Substitutions in an antibody Fv designed against a Mesorhizobium N-acetyltransferase

Our target is an N-acetyltransferase from an unclassified Mesorhizobium, possibly just one domain of it: MTLGQYGGWYVIAANRLVGFCGFKGPPDPRGLVEIGFSIAAPHQRNGYARQAVALLLARASADPIVTGVAARTLPHLEASRRVLEACGFKLSETIADDKLGVVLRYVRSLIDVLSQ

We start from this antibody Fv, with each chain numbered sequentially: VH: QVQLVQSGAEVKKPGSSVKVSCKASGGTFSNARIGWVRQAPGQGLEWMGVIVVEFGYADYPQRFQGRVTITADESTATAYMELRSLRSDDTAVYYCARLRKTGESIGGLDYWGQGTLVTVSS VL: DIQMTQSPSSLSASVGDRVTITCRASDMIYSYLNWYQHKPGEAPKLLIYSASNLQTGVPSRFSGSGSGTDFTLTINNLQPEDFATYYCQQAGSTPLSFGGGTKVEIK

A model of the two together, with the target as the first chain:
Amino acid sequence: MTLGQYGGWYVIAANRLVGFCGFKGPPDPRGLVEIGFSIAAPHQRNGYARQAVALLLARASADPIVTGVAARTLPHLEASRRVLEACGFKLSETIADDKLGVVLRYVRSLIDVLSQ
Amino acid sequence: QVQLVQSGAEVKKPGSSVKVSCKASGGTFSNARIGWVRQAPGQGLEWMGVIVVEFGYADYPQRFQGRVTITADESTATAYMELRSLRSDDTAVYYCARLRKTGESIGGLDYWGQGTLVTVSS
Amino acid sequence: DIQMTQSPSSLSASVGDRVTITCRASDMIYSYLNWYQHKPGEAPKLLIYSASNLQTGVPSRFSGSGSGTDFTLTINNLQPEDFATYYCQQAGSTPLSFGGGTKVEIK
């Protein structure tokens, strides 16, 4: 899997489509890869978003050149922010977008910080 | 300092499987990436795959896909490599090693187990 | 998958010599190239990471250079403890892969 290694997945639970998640592209020159996730409203609050994000982190962590994962969300999307924070993401920057207004960018580092 | 201690030598028959263990100490296992490398007699080093312990996620080269399973048990700080459908050319020393991912050091194997000899013969 | 071609496969040298080992990747790996020393009965030892950086505790007579697809390990003033087999290993793409090795023998 080359360019397709950083694609999307449908989230299926009990043989139903409940959402999707995926990478928005290959890593940038700093080794950052961006993700997105969306769980349909009837299926929210079942842990699916955290599971989807964890899967994306796992795959990114196995790739030697990926140093971190980034995700964008909006300030009012409290559920999405809580999922990202629960998965170890930290707010990195606030972006002004012509159409969306304020956009929050969260980053999870995948770089080793233990045992020198 | 990080230490990796592997299980002892094994003699196996063709068609069987082997599971080599790699116990880690002196570091945080849950954040580790543990790779597996083998060396057949008279041959070079061969990459077999990695486990990302935090997520229980393993990645393998295509030639081993379907034959190897790499796992980890956080409660015992132990990684495992299982190789199935053994052939005589699977005779090798099997090593586990910690895979680094730092801002400057990408994909280096800095701490190695002592190696486990697996002999496949009839 | 990226193939690593290492040369020579073996060489004979004397203490004090300058030894040069090369490694070529089948595709771009930038500077994501590591070098290892391996002696019989021991685990491999990381020498050089990211093409040119010495691992802690490695003598300065070892050096690495190169980027892209062509890389070199140089040992200056070869010492008795340097007789071993040397491997390159790329980390620019999954799966990781090693070169075929270069055995450095006493002349």

Every structure and every effect on binding that we discuss is computed, and none has been measured.

We begin with light-chain G92Y, in CDR-L3. The glycine only grazes I65, which sits in a loop of the target. The substitution is predicted to make the antibody bind better. The tyrosine rests against I65, which light-chain Y32 also contacts. Glycine has no side chain to offer, so the likely gain is that an aromatic ring now covers more of this hydrophobic residue. We carry Y92 forward, and this variant becomes the parent sequence, our best design so far and the basis for comparison.

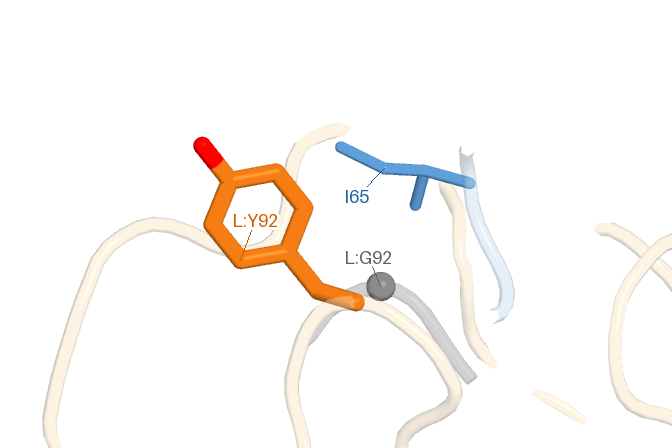
Light-chain G92Y beside target I65, with the old side chain in gray, the new one in orange and the target in blue. Only one of the repeated predictions is pictured each time, with dashes for its possible hydrogen bonds; only those that persist from model to model count as bonds in the text.

Next is heavy-chain E54Y, in CDR-H2, where the glutamate forms a salt bridge with R108 on a strand of the target. The prediction for this variant is a setback. The tyrosine makes only marginal contact with R108, while neighboring heavy-chain F55 picks up target S61. A neutral ring cannot supply the opposite charge that the arginine had beside it, and that probably costs more than the added contact returns. We keep the glutamate.

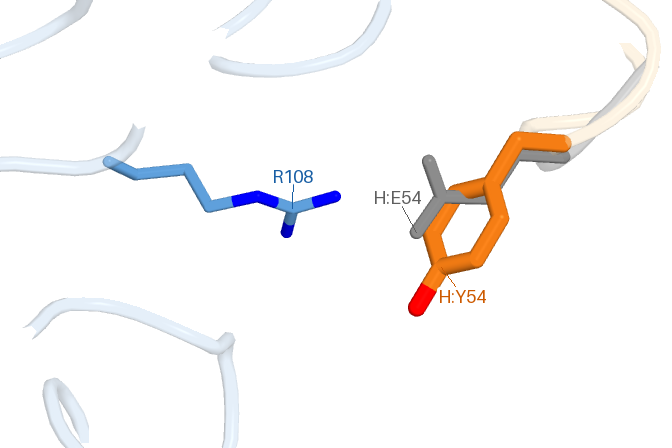
Heavy-chain E54Y, shown with target R108.

Here we examine heavy-chain E54D, which replaces that same partner of target R108 with a shorter acid. Predicted binding is diminished by it. The aspartate still forms the salt bridge, so the contacts alone do not explain the loss. Perhaps, with one methylene less, it reaches the arginine at a poorer angle or with some strain in the loop. Taking this with the tyrosine result, we can infer that both charge and reach matter, and E54 stays.

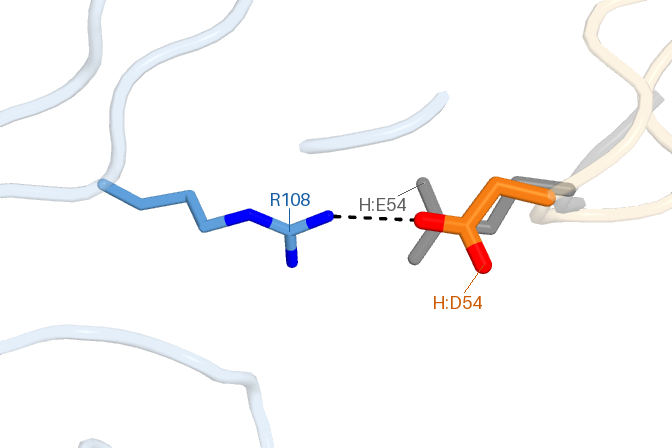
Heavy-chain E54D, shown with target R108.

We move to CDR-H3 for heavy-chain T102L. The threonine lies against D112, in a loop near the target's C-terminus. In the model, this substitution makes the antibody bind worse. The leucine contacts target L114 instead, and next door heavy-chain K101 gains contact with target I111 while losing its side-on contact with target V66. Two leucines together may look attractive, but a small polar residue plausibly suits the aspartate better, and the bulkier one seems to disturb the lysine. The threonine remains.

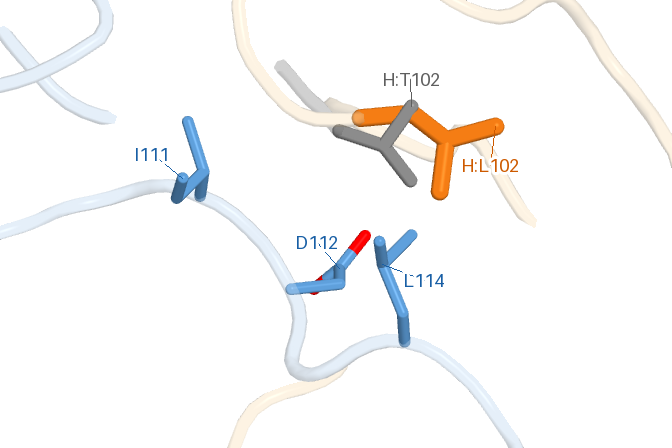
Heavy-chain T102L, with target I111, D112 and L114.

Now take that lysine itself, with heavy-chain K101A. In the parent sequence, its side chain hydrogen bonds to the backbone of target A60, S61, D63 and V66, and lies along target P64, V66 and L110. Its own backbone hydrogen bonds to target D112. The computed result is a large setback. The variant cannot be placed on the target with any confidence, so we have no new contacts to read.

The parent sequence does suggest a reason. A target helix ends around A62, and the end of a helix exposes carbonyl oxygens that welcome a positively charged hydrogen bond donor. Lysine delivers such a group on a long, nonpolar stalk. Alanine has neither the charge nor the reach, so it probably removes an anchor for the whole interface. We retain K101.

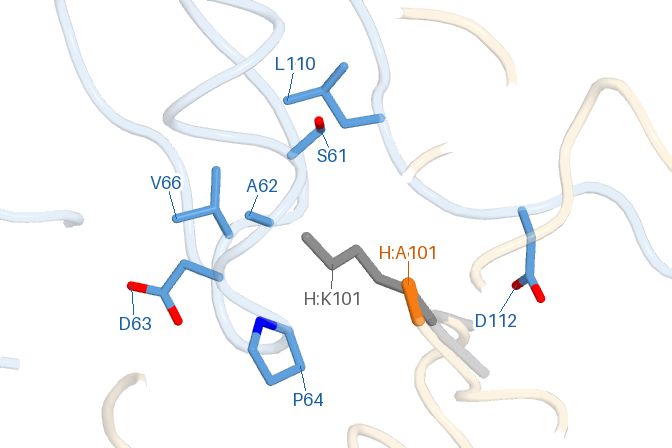
Heavy-chain K101A, with target S61, A62, D63, P64, V66, L110 and D112.

Back in CDR-H2, consider heavy-chain Y57M. The tyrosine lies across A58, R59 and A62 on that target helix. Binding is expected to be diminished by the change. Methionine holds on to A58 and R59 but lets go of A62. Elsewhere, heavy-chain F55 gains target S61, and heavy-chain K101 trades its nonpolar contact with target V66 for one with I111. Alanines leave a helix face fairly flat, and a broad ring probably covers it better than a thin, flexible chain. The parent sequence is unchanged.

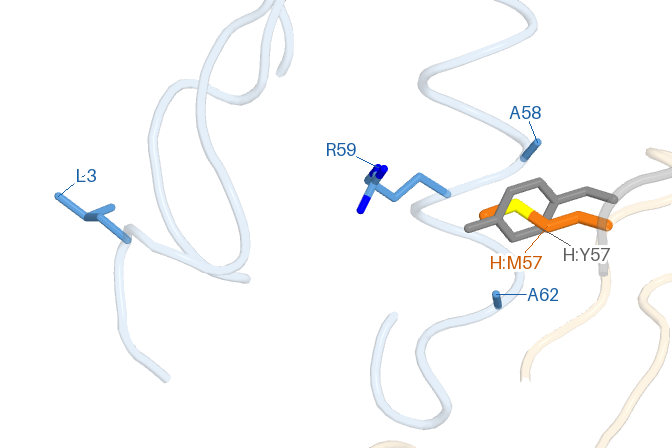
Heavy-chain Y57M, with target L3, A58, R59 and A62.

Our next variant is light-chain S93M, in CDR-L3, where the serine just brushes target P64. The substitution is predicted to make the antibody bind far worse. The methionine comes near target Q5, Y6, D63 and P64 without settling against any of them. These faint contacts do not account for so large a drop. One possibility is that the long side chain finds no pocket and upsets the fit of the loop. The serine stays.

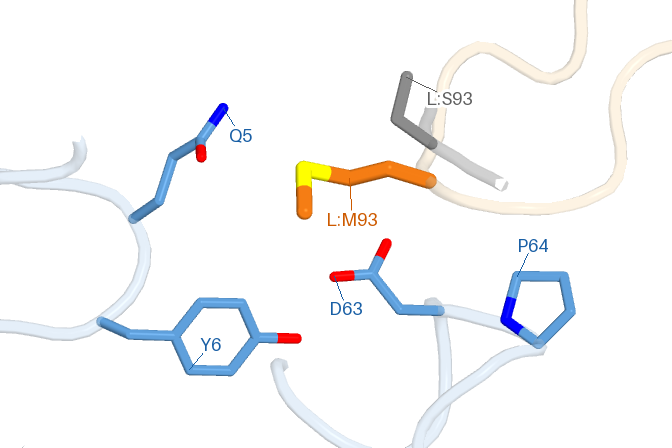
Heavy-chain residues aside, this view shows light-chain S93M with target Q5, Y6, D63 and P64.

With heavy-chain V52A, we trim a CDR-H2 valine that sits against S61 and A62 at the end of the target helix. The modelled outcome is a setback. Alanine keeps S61 and loses A62, while heavy-chain F55 adds contacts with target S61 and L110. The branched valine likely fills a space that a lone methyl group leaves partly empty, and the phenylalanine's extra contacts do not appear to compensate. We keep V52.

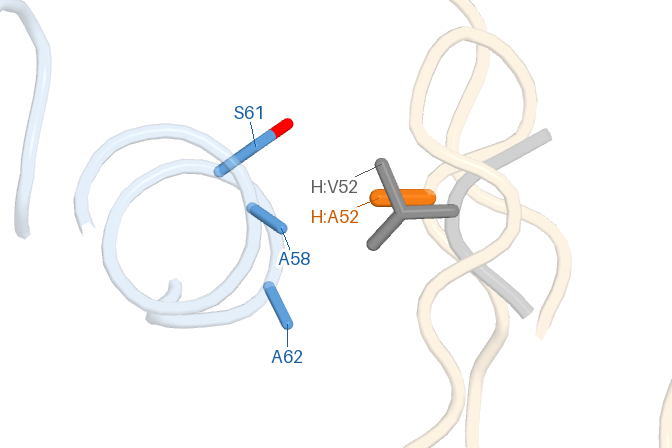
Heavy-chain V52A, with target A58, S61 and A62.

Here we look at light-chain A91I, again in CDR-L3. The alanine is in slight contact with target P64 and I65. Computed binding is diminished by the substitution. The isoleucine does make a firmer contact with P64, so the contacts give no direct explanation. Light-chain T94 and L96 and heavy-chain I106 already surround that proline in the starting design, and a bulky, branched newcomer may crowd them. A91 is retained.

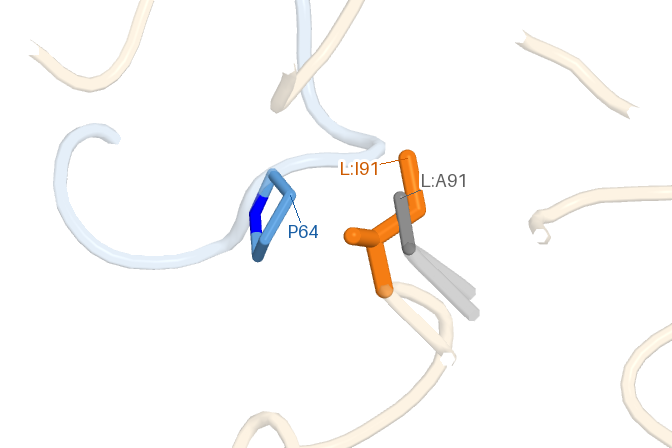
Light-chain A91I beside target P64.

We return to the tyrosine that spans target A58, R59 and A62, this time with heavy-chain Y57H. The change is predicted to make the antibody bind worse. Histidine keeps only A58. Heavy-chain F55 again gains target S61, and heavy-chain K101 no longer leans on target V66. Histidine is aromatic, but it is smaller and more polar. Like methionine, it covers less of the helix, which suggests that the breadth of the tyrosine is what counts. Y57 stays.

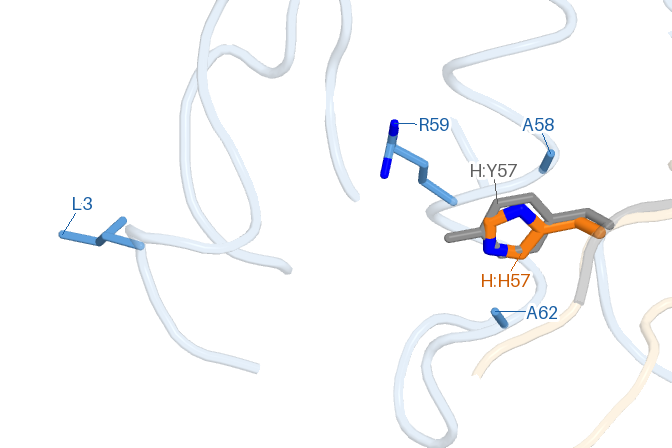
Heavy-chain Y57H, with target L3, A58, R59 and A62.

Now for heavy-chain G107D, in CDR-H3, where the glycine has only a glancing contact with target P64. The prediction is a setback. The aspartate presses against P64, but heavy-chain I106 loses its contact with that proline, and heavy-chain K101 loses its nonpolar contact with target V66. A carboxylate is a poor partner for a proline ring, and the loop may also need the flexibility of glycine to position its other residues. We keep G107.

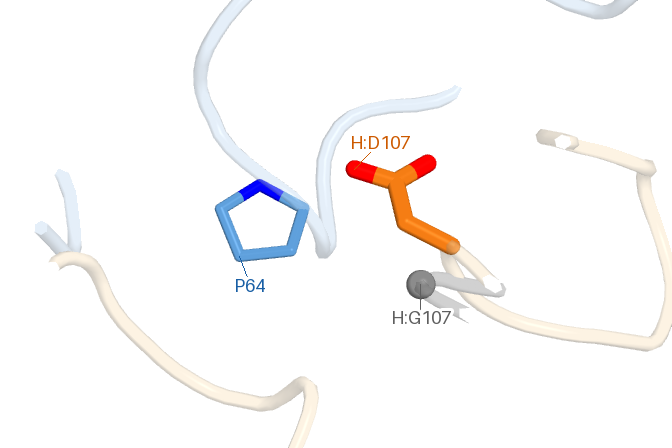
Heavy-chain G107D beside target P64.

Here we examine heavy-chain F55L, in CDR-H2. The phenylalanine rests on L57 and A58 of the target helix. Predicted binding is greatly diminished, and the model no longer finds a reliable placement for the antibody. Without one, we can only guess at the cause. Leucine is still hydrophobic, so the size and flat shape of the ring may be what this surface needs. The parent sequence keeps F55.

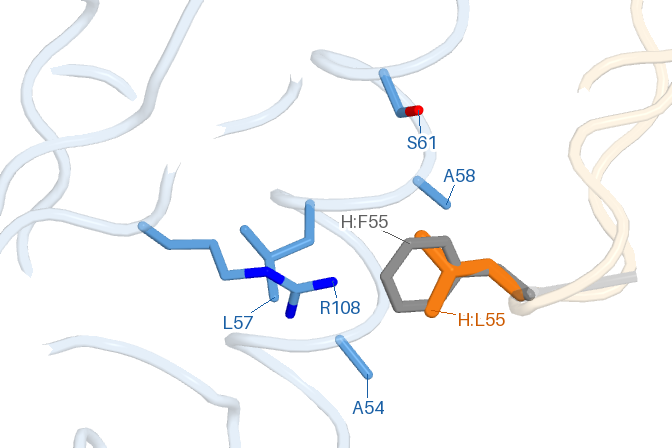
Heavy-chain F55L, with target A54, L57, A58, S61 and R108.

Next comes heavy-chain I106R, in CDR-H3, replacing an isoleucine that contacts target P64. The substitution is expected to make the antibody bind better. The arginine gives up P64, lies along target I65 and T67, and hydrogen bonds to the backbone of I65. It probably gains by doing two jobs, covering the loop with the nonpolar part of its side chain while its guanidinium group satisfies an exposed carbonyl. This variant, carrying light-chain Y92 and heavy-chain R106, becomes the parent sequence.

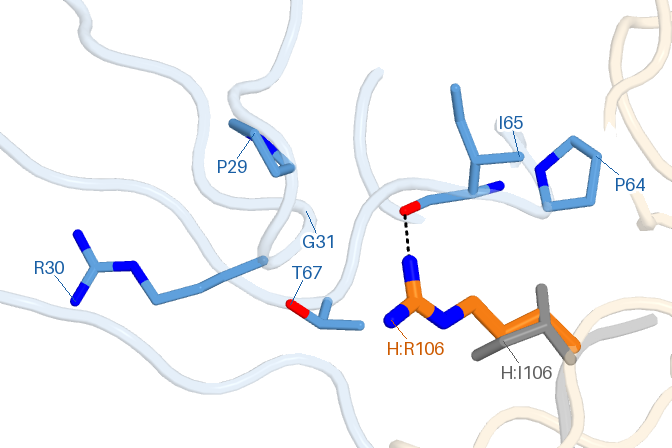
Heavy-chain I106R, with target P29, R30, G31, P64, I65 and T67.

In this background we try heavy-chain F55A. The phenylalanine now contacts target A54 as well as L57 and A58. The computed result is a setback. Alanine touches only A58, and heavy-chain R33, in CDR-H1, loses its hydrogen bond to the backbone of target S61. The drop is milder than with leucine, but the parent sequences differ, so we should not rank the two replacements. Both are consistent with a need for a broad ring against the helix, and F55 stays.

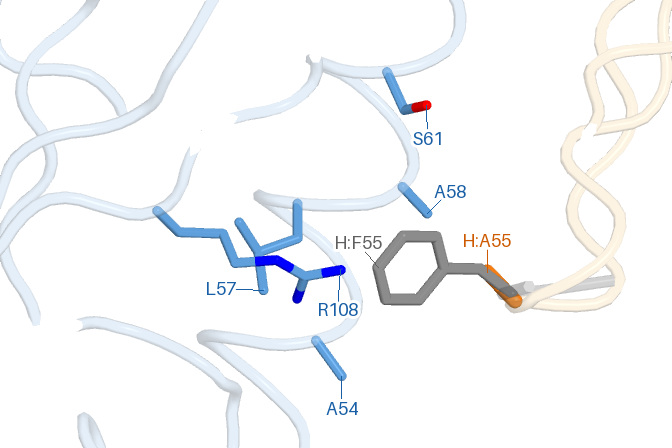
Heavy-chain F55A, with target A54, L57, A58, S61 and R108.

Consider heavy-chain R106P, which replaces the arginine that runs along target I65 and T67 and bonds to the I65 backbone. Modelled binding is diminished by it. Proline contacts target P64 and I65, but has no hydrogen bond to give and does not reach T67. Heavy-chain R33 also loses its bonds to the backbone of target S61 and L110, perhaps because the rigid proline shifts the fit. Like isoleucine, proline offers only nonpolar contact, which supports the idea that a long donor suits this position. We keep R106.

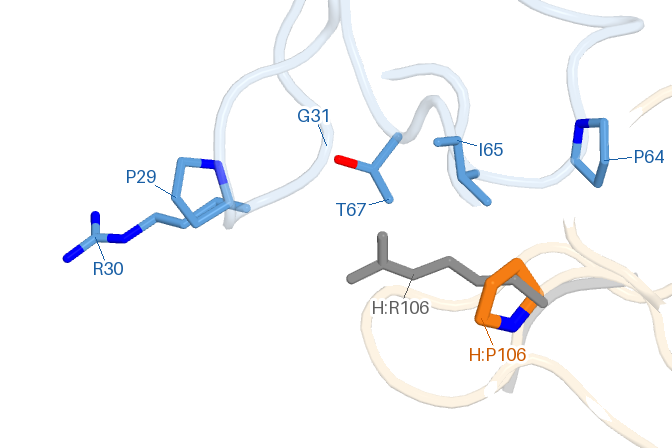
Heavy-chain R106P, with target P29, R30, G31, P64, I65 and T67.

The best design overall combines light-chain G92Y + heavy-chain I106R. It is predicted to bind far better than the starting design, although confidence in its modelled interface is only moderate.

Here is its sequence: VH: QVQLVQSGAEVKKPGSSVKVSCKASGGTFSNARIGWVRQAPGQGLEWMGVIVVEFGYADYPQRFQGRVTITADESTATAYMELRSLRSDDTAVYYCARLRKTGESRGGLDYWGQGTLVTVSS VL: DIQMTQSPSSLSASVGDRVTITCRASDMIYSYLNWYQHKPGEAPKLLIYSASNLQTGVPSRFSGSGSGTDFTLTINNLQPEDFATYYCQQAYSTPLSFGGGTKVEIK

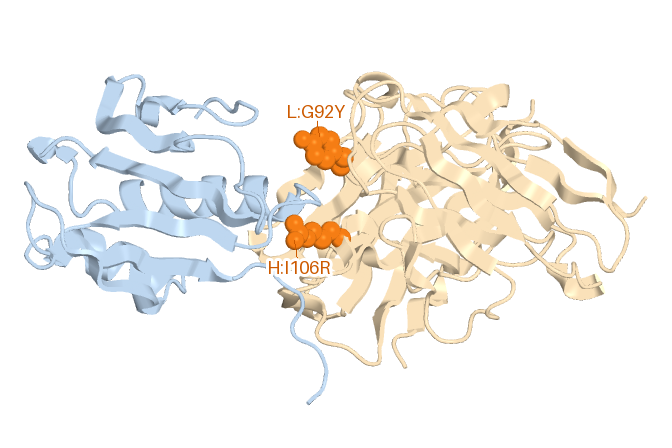
The whole final complex, with the target in pale blue, the antibody in pale orange and the side chains that differ from the start as orange spheres.

So what does this target want from a binder? The predictions favor long, positively charged side chains that reach its exposed backbone. Heavy-chain K101 serves the end of the helix and the following loop, at target S61, D63 and V66, and heavy-chain R106 serves target I65. Heavy-chain R33 bonds to target S61 and L110 and pairs with target D112, though no variant tests it directly. Opposite target R108, glutamate is favored at heavy-chain position 54.

For the helix face from target A54 to A62, the predictions favor broad aromatic rings at heavy-chain F55 and Y57, with heavy-chain V52 filling in beside them. Target I65 takes aromatic cover from light-chain Y32 and Y92, while light-chain L96 meets target P64.

The models disfavor shrinking those heavy-chain residues on the helix, removing the lysine, or shortening or neutralizing the glutamate. They also disfavor the larger replacements tried around target P64, at light-chain A91 and S93 and heavy-chain G107, and leucine in place of heavy-chain T102. In these predictions, a new contact is not enough: both favored substitutions engage target I65, with chemistry that appears to suit it.